The target is small ribosomal subunit protein bS6 from the Patescibacteria group, possibly a single domain of it.

Target sequence: MRKYRLILVLKSDIKKEEKQKLLDDVKKWAGKISEEKVEEIGEKKFAYTIKHEKKGDYVMIRFSSERVEGDLEKRILMQNSVLRHLLIRD

Starting nanobody, numbered sequentially along the chain: QVQLVESGGGLVQPGGRLRLSCAASGFTFSLFFMQWYRQSPGTERELVAAILPDVGITDYGDSVKGRFTISRDNAKTTVYLEMNSLKPEDTATYYCSAADSRGRYWGRGTQVTVSS

Folding the sequences together gives this model.
């Protein structure tokens, strides 16, 4: 069992319902996980522009898993609402 | 071309302080997540601290929270680790790491030894 941190930088203007669905989907795409905790870091301005955005909404998802599903990051990259992500294994 | 060069390690007594530096070159520093990892013999490498690009948001491993502080200076392309209240269990090789969604780079490491 290994601990992971998934950092998401989201478009700041997405609707709350869309954001919640995205977060739920990401947890599902990660596969069999436990002890998940979502930390809302909040909106921050960039020093430069990312995909025509000057700011983003930062969220961290902490979770435990024996093996993260191999297509998790591929599915995240397909989401227009996700400006950047980083998956860190502790 | 990517280089991460750690410095500032050494021998220190329990309760002491050290400041590690990691000089970075060969990539756009401000776009990368920067981290410190550590590894003791016979153990897996563990996350010590991470700092997000642009905005300076930080996160820490449980064993060092409240004692260590990560920071970055984008103008000097350098990341730091301030280590306070050092304990013998902090003895390890400390590695600087730079990551984005495409991959991860590692420095050679610097040794920190906490012993009386």
């Amino acid at each position: 069992m290994r601990k992971y941190r998934l950092i998401l930088v989201l478009k700041s203007d997405i609707k709350k319902e869309e954001k919640q669905k995205l977060l739920d989907d990401v947890k599902k795409w990660a596969g069999k996980i436990s002890e998940e905790k979502v930390e809302e870091i909040g909106e921050k301005k960039f020093a430069y522009t990312i995909k025509h955005e000057k700011k983003g909404d930062y969220v961290m998802i902490r979770f435990s898993s024996e093996r993260v599903e191999g297509d998790l990051e591929k599915r995240i990259l397909m989401q227009n609402s996700v400006l950047r992500h980083l998956l860190i294994r502790d | 071309q990517v280089q991460l060069v750690e410095s500032g390690g050494g021998l220190v007594q329990p309760g002491g302080r050290l400041r590690l530096s990691c000089a970075a070159s060969g990539f756009t520093f401000s776009l990368f997540f920067m981290q410190w990892y550590r590894q003791s013999p016979g153990t897996e490498r563990e996350l010590v601290a991470a700092i997000l690009p642009d905005v300076g948001i930080t996160d820490y491993g449980d064993s060092v929270k409240g004692r260590f502080t990560i920071s970055r200076d984008n103008a000097k392309t350098t990341v730091y680790l301030e280590m306070n209240s050092l304990k013998p269990e902090d003895t390890a090789t400390y590695y600087c790491s730079a990551a984005d969604s495409r991959g991860r780079y590692w420095g050679r490491g610097t040794q920190v030894t906490v012993s009386s």

Nothing here was measured: the structures and the effects on binding all come from a prediction model.

From what the model says, L31→D in CDR1 with V55→Y in CDR2 likely diminishes binding, so the starting design remains the reference. There, L31 rests against target Y48 and hydrogen-bonds through its backbone to target R84, while V55 lies against target K44 and Y58. The variant cannot be placed reliably, so we cannot tell whether the new charge or the added bulk is responsible.

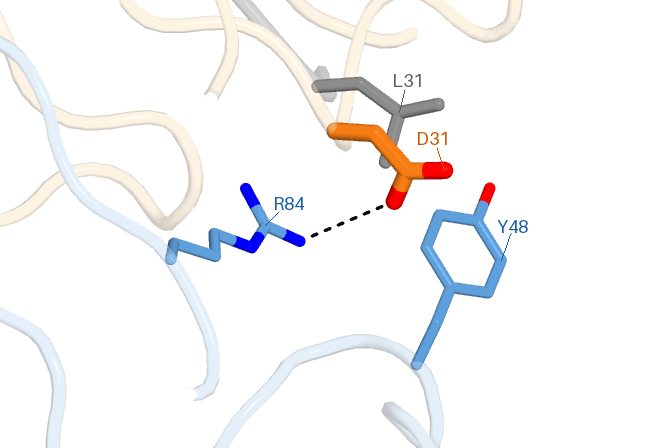
L31→D beside target Y48 and R84, with the old side chain gray, the new one orange and target residues blue, as in all close-ups. Here and below, any dashes link polar atoms that lie close in one sampled model; the text goes by what most predictions agree on, which may be fewer bonds.

As modelled, the CDR1 variant L31→Q, F32→M may well bind as tightly as the reference, and is not kept. Glutamine preserves both the contact with target Y48 and the backbone bond to R84, which needs no particular side chain. F32 only grazed target R84, so little is lost when methionine finds no stable partner.

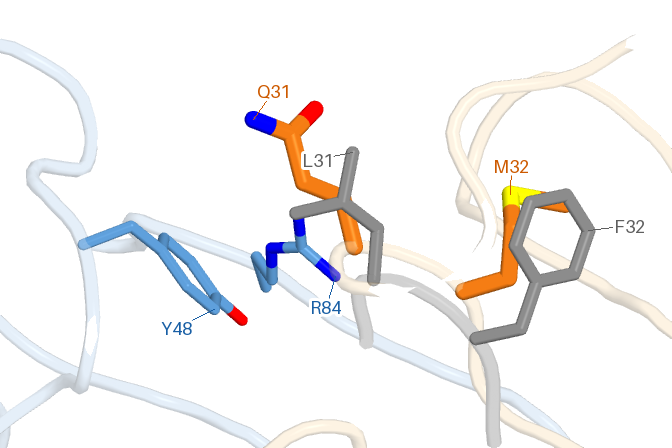
L31→Q and F32→M with target Y48 and R84.

Next come V55→G and D59→Y in CDR2, which are predicted to hurt binding and are dropped. Glycine removes the side chain that met target K44 and Y58. Tyrosine replaces an aspartate that touched target M60 and formed salt bridges with R5 and R62. Either could matter, but the modelled pose is too uncertain to say.

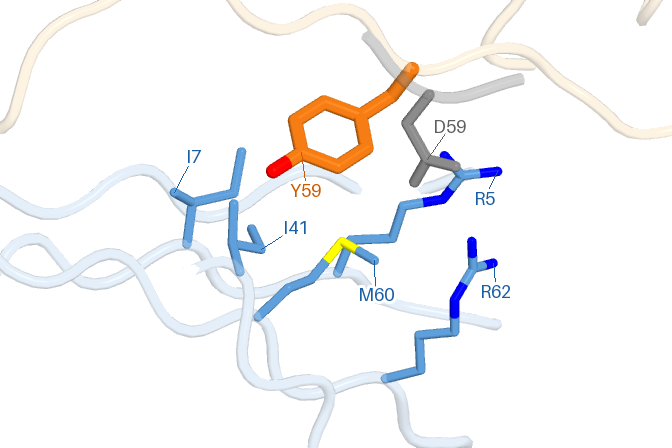
D59→Y among target R5, I7, I41, M60 and R62.

According to the model, L31→Y with S101→G in CDR3 likely enhances binding, and this becomes the reference. Tyrosine keeps leucine's contacts and also lies against target R84, as aromatic rings often do with arginine. Where serine only brushed target H85, glycine makes a backbone hydrogen bond to it. Both mutations add something, so the credit cannot be assigned.

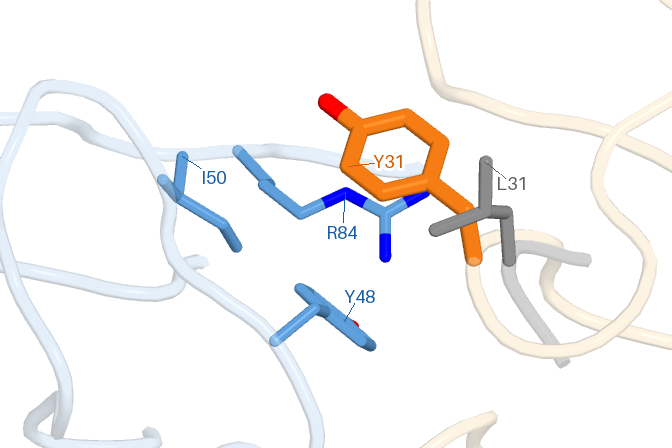
L31→Y with target Y48, I50 and R84.

The CDR3 variant G101→A, R102→K is predicted to bind less tightly than the reference, and is set aside. Alanine loses the backbone bond to target H85 and only skims H85 and L77. Lysine keeps the charge of R102 but not its contact with target L77. Although conservative, the two changes appear to loosen this loop's hold.

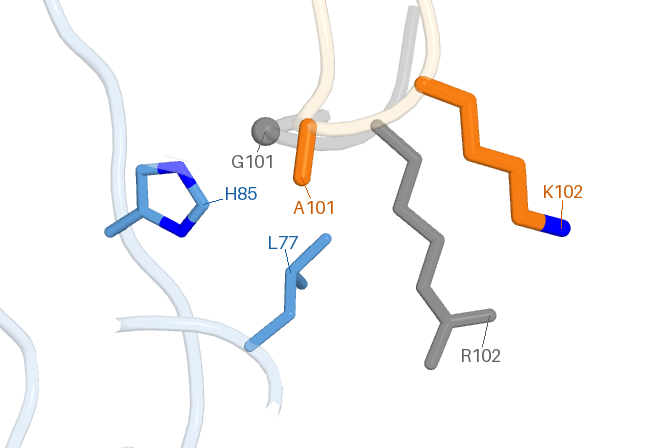
G101→A and R102→K near target L77 and H85.

Pairing Q35→I, at the end of CDR1, with G101→E is predicted to help binding greatly, and gives a new reference. Isoleucine just grazes target L86, as glutamine did. Glycine offered only its backbone bond, whereas glutamate lies along target L77, R84 and H85, forms a salt bridge with R84 and hydrogen-bonds to the H85 backbone. Binder Y31 also gains a hydrogen bond to R84, and binder R104 one to the backbone of target L87. The contacts point to glutamate, whose reach and charge suit this site, though a contribution from I35 cannot be excluded.

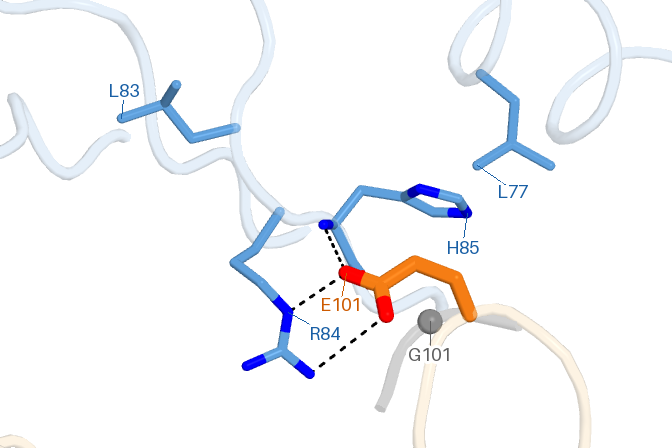
G101→E with target L77, L83, R84 and H85.

In the model, F33→Y in CDR1 with D54→G in CDR2 likely diminishes binding, and the reference stands. Tyrosine keeps phenylalanine's contacts with target R84 and L86 and adds I7. The visible loss is at 54: aspartate sat against target F46 and Y48 and hydrogen-bonded to Y58 and the A47 backbone, while glycine hardly reaches that loop. Burying the new hydroxyl at 33 could also cost something.

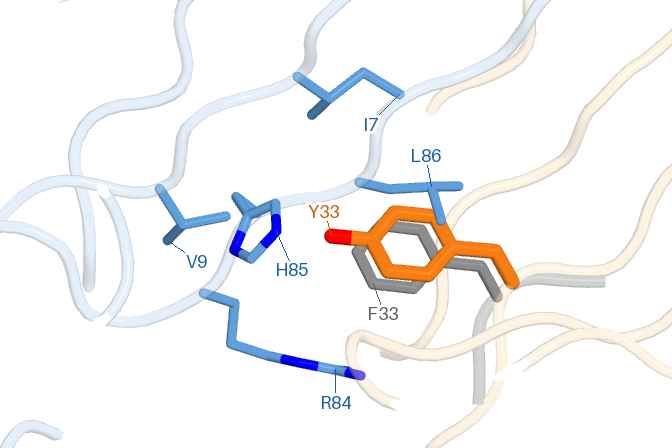
F33→Y with target I7, V9, R84, H85 and L86.

The F33→V, V55→I variant is expected to bind far less tightly than the reference, and is discarded. Valine at 33 still meets target L86 but no longer R84, and isoleucine at 55 keeps target Y58 but loses K44. Binder L47, D54 and E101 also shed contacts, suggesting that the altered shapes disturb the fit across the interface.

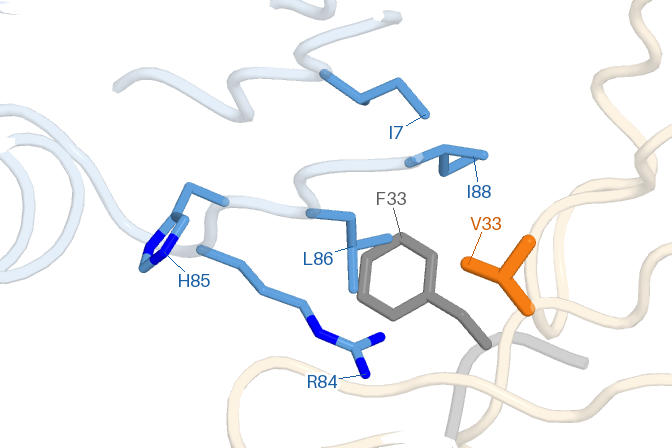
F33→V with target I7, R84, H85, L86 and I88.

With D100→Y and E101→G in CDR3, predicted binding is hurt badly, and neither is retained. Tyrosine makes fuller contact with target R84 than aspartate did, but glycine gives up the salt bridge to R84 and the bond to the H85 backbone. Binder Y31 loses its side-chain hold on R84 too. Since I35 is still present, this supports glutamate as the source of the earlier gain.

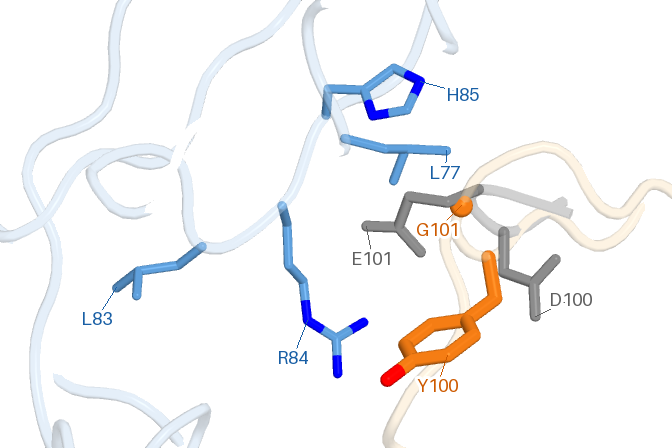
E101→G and D100→Y with target L77, L83, R84 and H85.

The model suggests that Y31→W with D54→Y likely has no effect on binding, so the reference is unchanged. Tryptophan keeps the backbone bond and contact with target R84, but loses the side-chain hydrogen bond and the contact with Y48. Tyrosine at 54 trades aspartate's hydrogen bonds for one to R84, and lies against target Y48 and I50. Gains and losses seem to cancel.

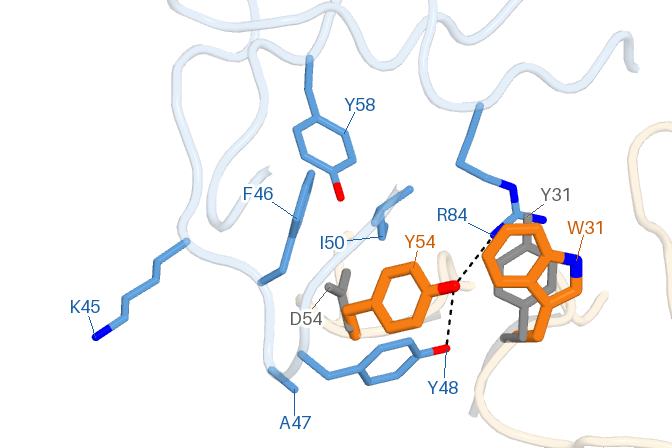
D54→Y and Y31→W with target F46, A47, Y48, I50, Y58 and R84.

The variant combining D59→F with R104→V in CDR3 may well match the reference in predicted binding, and is not adopted. Phenylalanine exchanges two salt bridges for contact with the hydrophobic target residues I7 and I88, still touching R5, while binder D62 takes over the pairing with target R62. Valine loses the arginine's bond to the target L87 backbone, which could mask a benefit at 59.

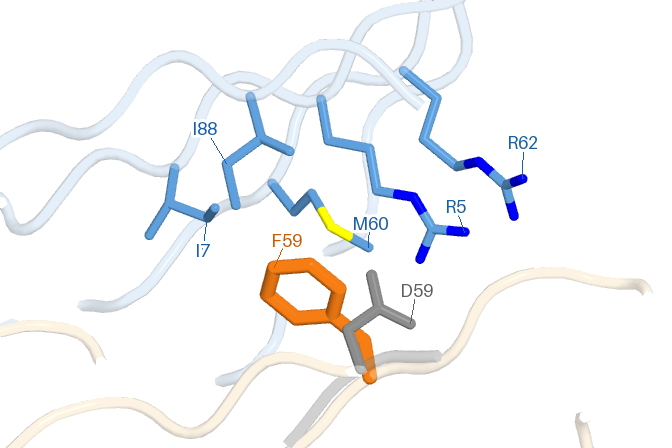
D59→F with target R5, I7, M60, R62 and I88.

F33→L together with R104→T is computed to hurt binding severely, and is dropped. Leucine touches target L86 and I88 but leaves R84, and threonine loses the bond to target L87. As in the F33→V variant, binder L47 and E101 lose contacts. Because R104 was just replaced without a net penalty, the missing ring at 33 is the likelier cause.

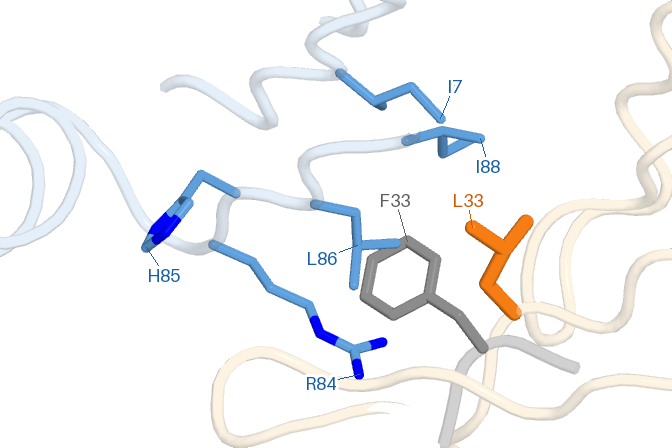
F33→L with target I7, R84, H85, L86 and I88.

By the model's account, D54→N with D59→F likely enhances binding, and both enter the reference. Asparagine stays against target F46 and Y48 and gives up the bond to Y58, but now hydrogen-bonds to the backbone of both A47 and Y48. Its amide can donate hydrogen bonds as well as accept them, which may suit this loop. Binder S30 gains a backbone bond to Y48 as well. F59 covers target R5, I7, M60 and I88, with binder D62 again pairing with target R62.

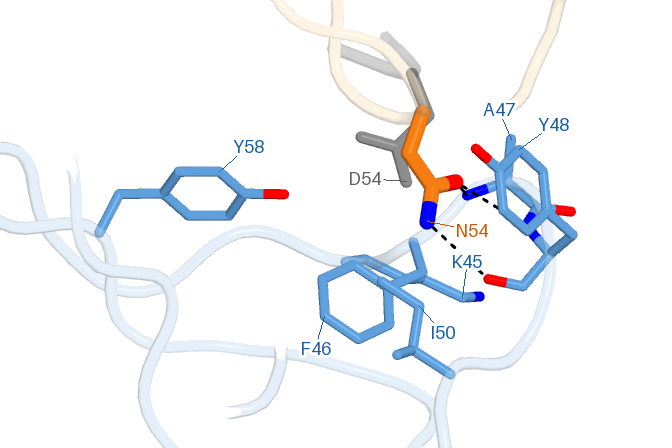
D54→N with target K45, F46, A47, Y48, I50 and Y58.

The N54→G, E101→S variant is predicted to bind much less tightly than the reference, and is left behind. Glycine forfeits both bonds to the target backbone at A47 and Y48, and serine is too short to do more than brush target L77, R84 and H85. Binder S30 and Y31 also lose hydrogen bonds. Two polar anchors go at once, so their shares are unknown.

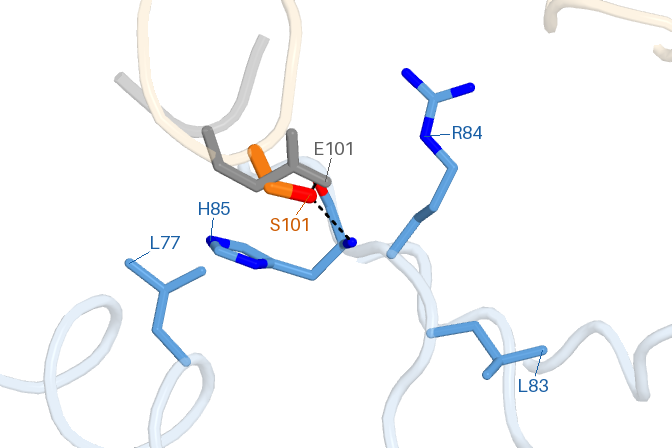
E101→S with target L77, L83, R84 and H85.

For P53→W and N54→L in CDR2, the prediction is that binding suffers heavily, and the reference holds. Proline lightly touched target Y48, Y58 and R84, but tryptophan finds no lasting contact. Leucine meets target F46, Y48 and I50 without asparagine's hydrogen bonds. Binder Y31 and F33 also lose interactions with R84, so replacing the rigid proline may unsettle neighbouring CDR1.

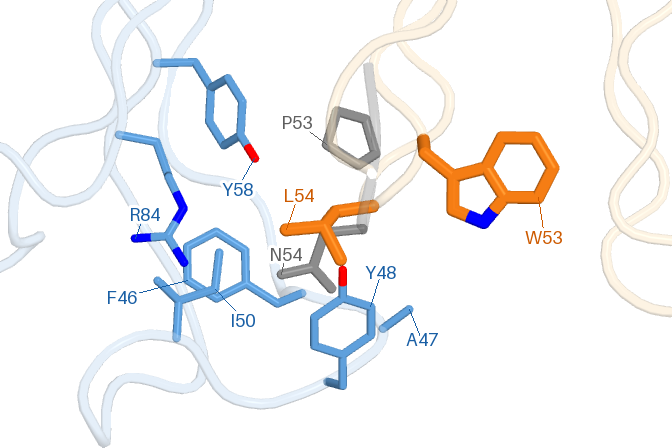
N54→L and P53→W with target F46, A47, Y48, I50, Y58 and R84.

From the model, the reversions Y31→L and F59→D likely leave binding unchanged, and the reference keeps its aromatics. Leucine returns to target Y48 and retains only the backbone bond to R84. Aspartate gives up target I7 and I88 but recovers its salt bridges to R5 and R62. Neither ring looks essential, which suggests that N54 supplied much of the preceding gain.

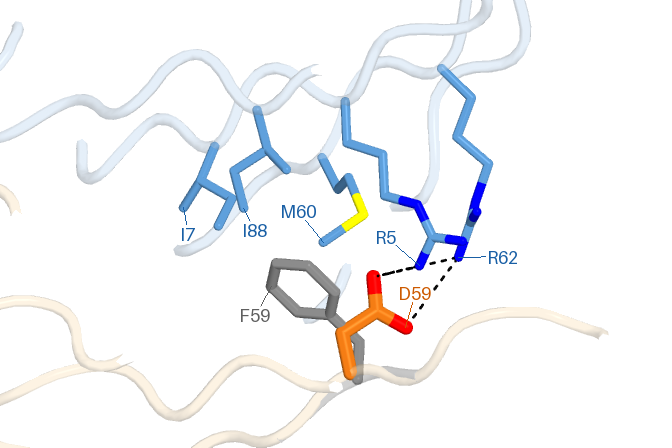
F59→D with target R5, I7, M60, R62 and I88.

As modelled, the F59→W, E101→T variant may well bind far more weakly than the reference, and is not taken up. Tryptophan keeps target I7 and M60 but exchanges R5 and I88 for I41. Threonine touches target L77 and H85, yet loses the R84 salt bridge and the H85 backbone bond. Binder Y31 and F33 lose contacts with R84 too. This fits the other replacements of E101, though tryptophan may add to the cost.

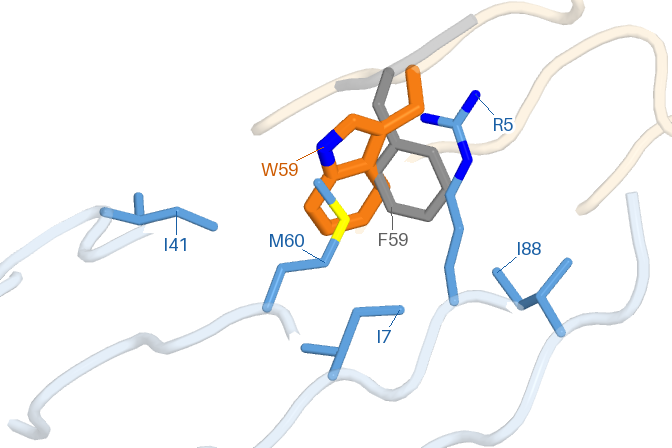
F59→W with target R5, I7, I41, M60 and I88.

N54→F with I57→L in CDR2 is expected to hurt binding, and is not kept. Phenylalanine lies against target F46, Y48 and I50 and makes a backbone-to-backbone bond with A47, but lacks the bond to Y48. Leucine keeps target I41 and Y58 and loses K44, while binder F59 slips off target R5 and I88. Tyrosine at 54 was tolerated in another pairing, so the ring alone may not be the problem.

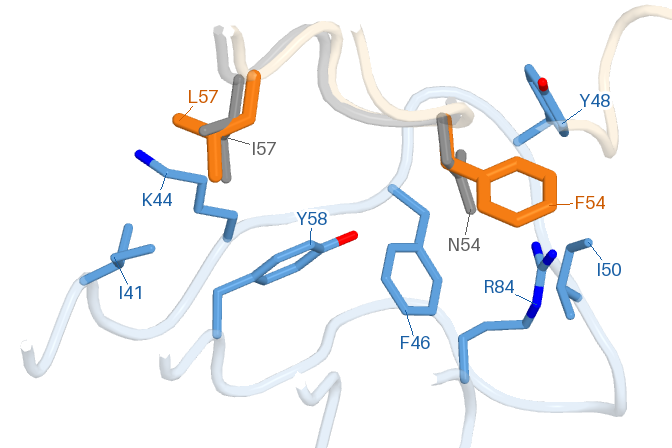
N54→F and I57→L with target I41, K44, F46, Y48, I50, Y58 and R84.

The best design overall carries L31→Y, Q35→I, D54→N, D59→F and S101→E. It is predicted to bind far better than the start, and its interface is modelled with confidence.

Final sequence: QVQLVESGGGLVQPGGRLRLSCAASGFTFSYFFMIWYRQSPGTERELVAAILPNVGITFYGDSVKGRFTISRDNAKTTVYLEMNSLKPEDTATYYCSAADERGRYWGRGTQVTVSS

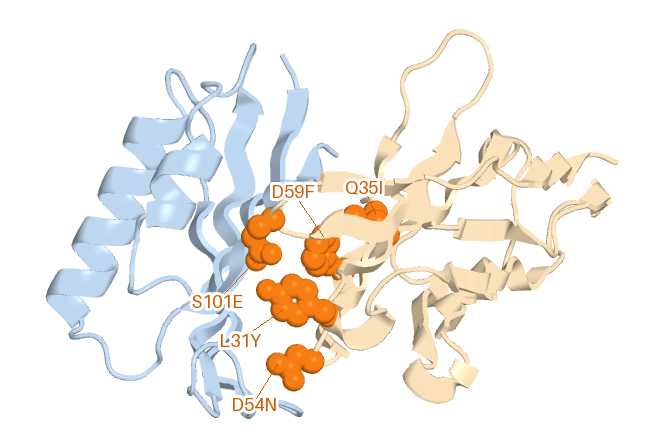
The final complex, with the target pale blue, the binder pale orange and the side chains that differ from the start as orange spheres.

For this target, the predictions favor above all a glutamate at binder 101, long enough to pair with target R84 and reach the H85 backbone. They also favor phenylalanine at 33 against target R84, H85 and L86, and asparagine at 54 bonding to the backbone of target A47 and Y48. Binder V55 and I57 supply hydrophobic contact around target K44 and Y58, and are best left alone, as is P53. Position 31 is more permissive, keeping its backbone bond to R84 with leucine, glutamine, tyrosine or tryptophan. Position 59 takes either aspartate for the target's arginines or phenylalanine for the hydrophobic patch beside them.

Although these mutations were only seen in pairs, the predictions argue against short, uncharged residues in place of E101, aliphatic residues at 33, and glycine at 54 or 55.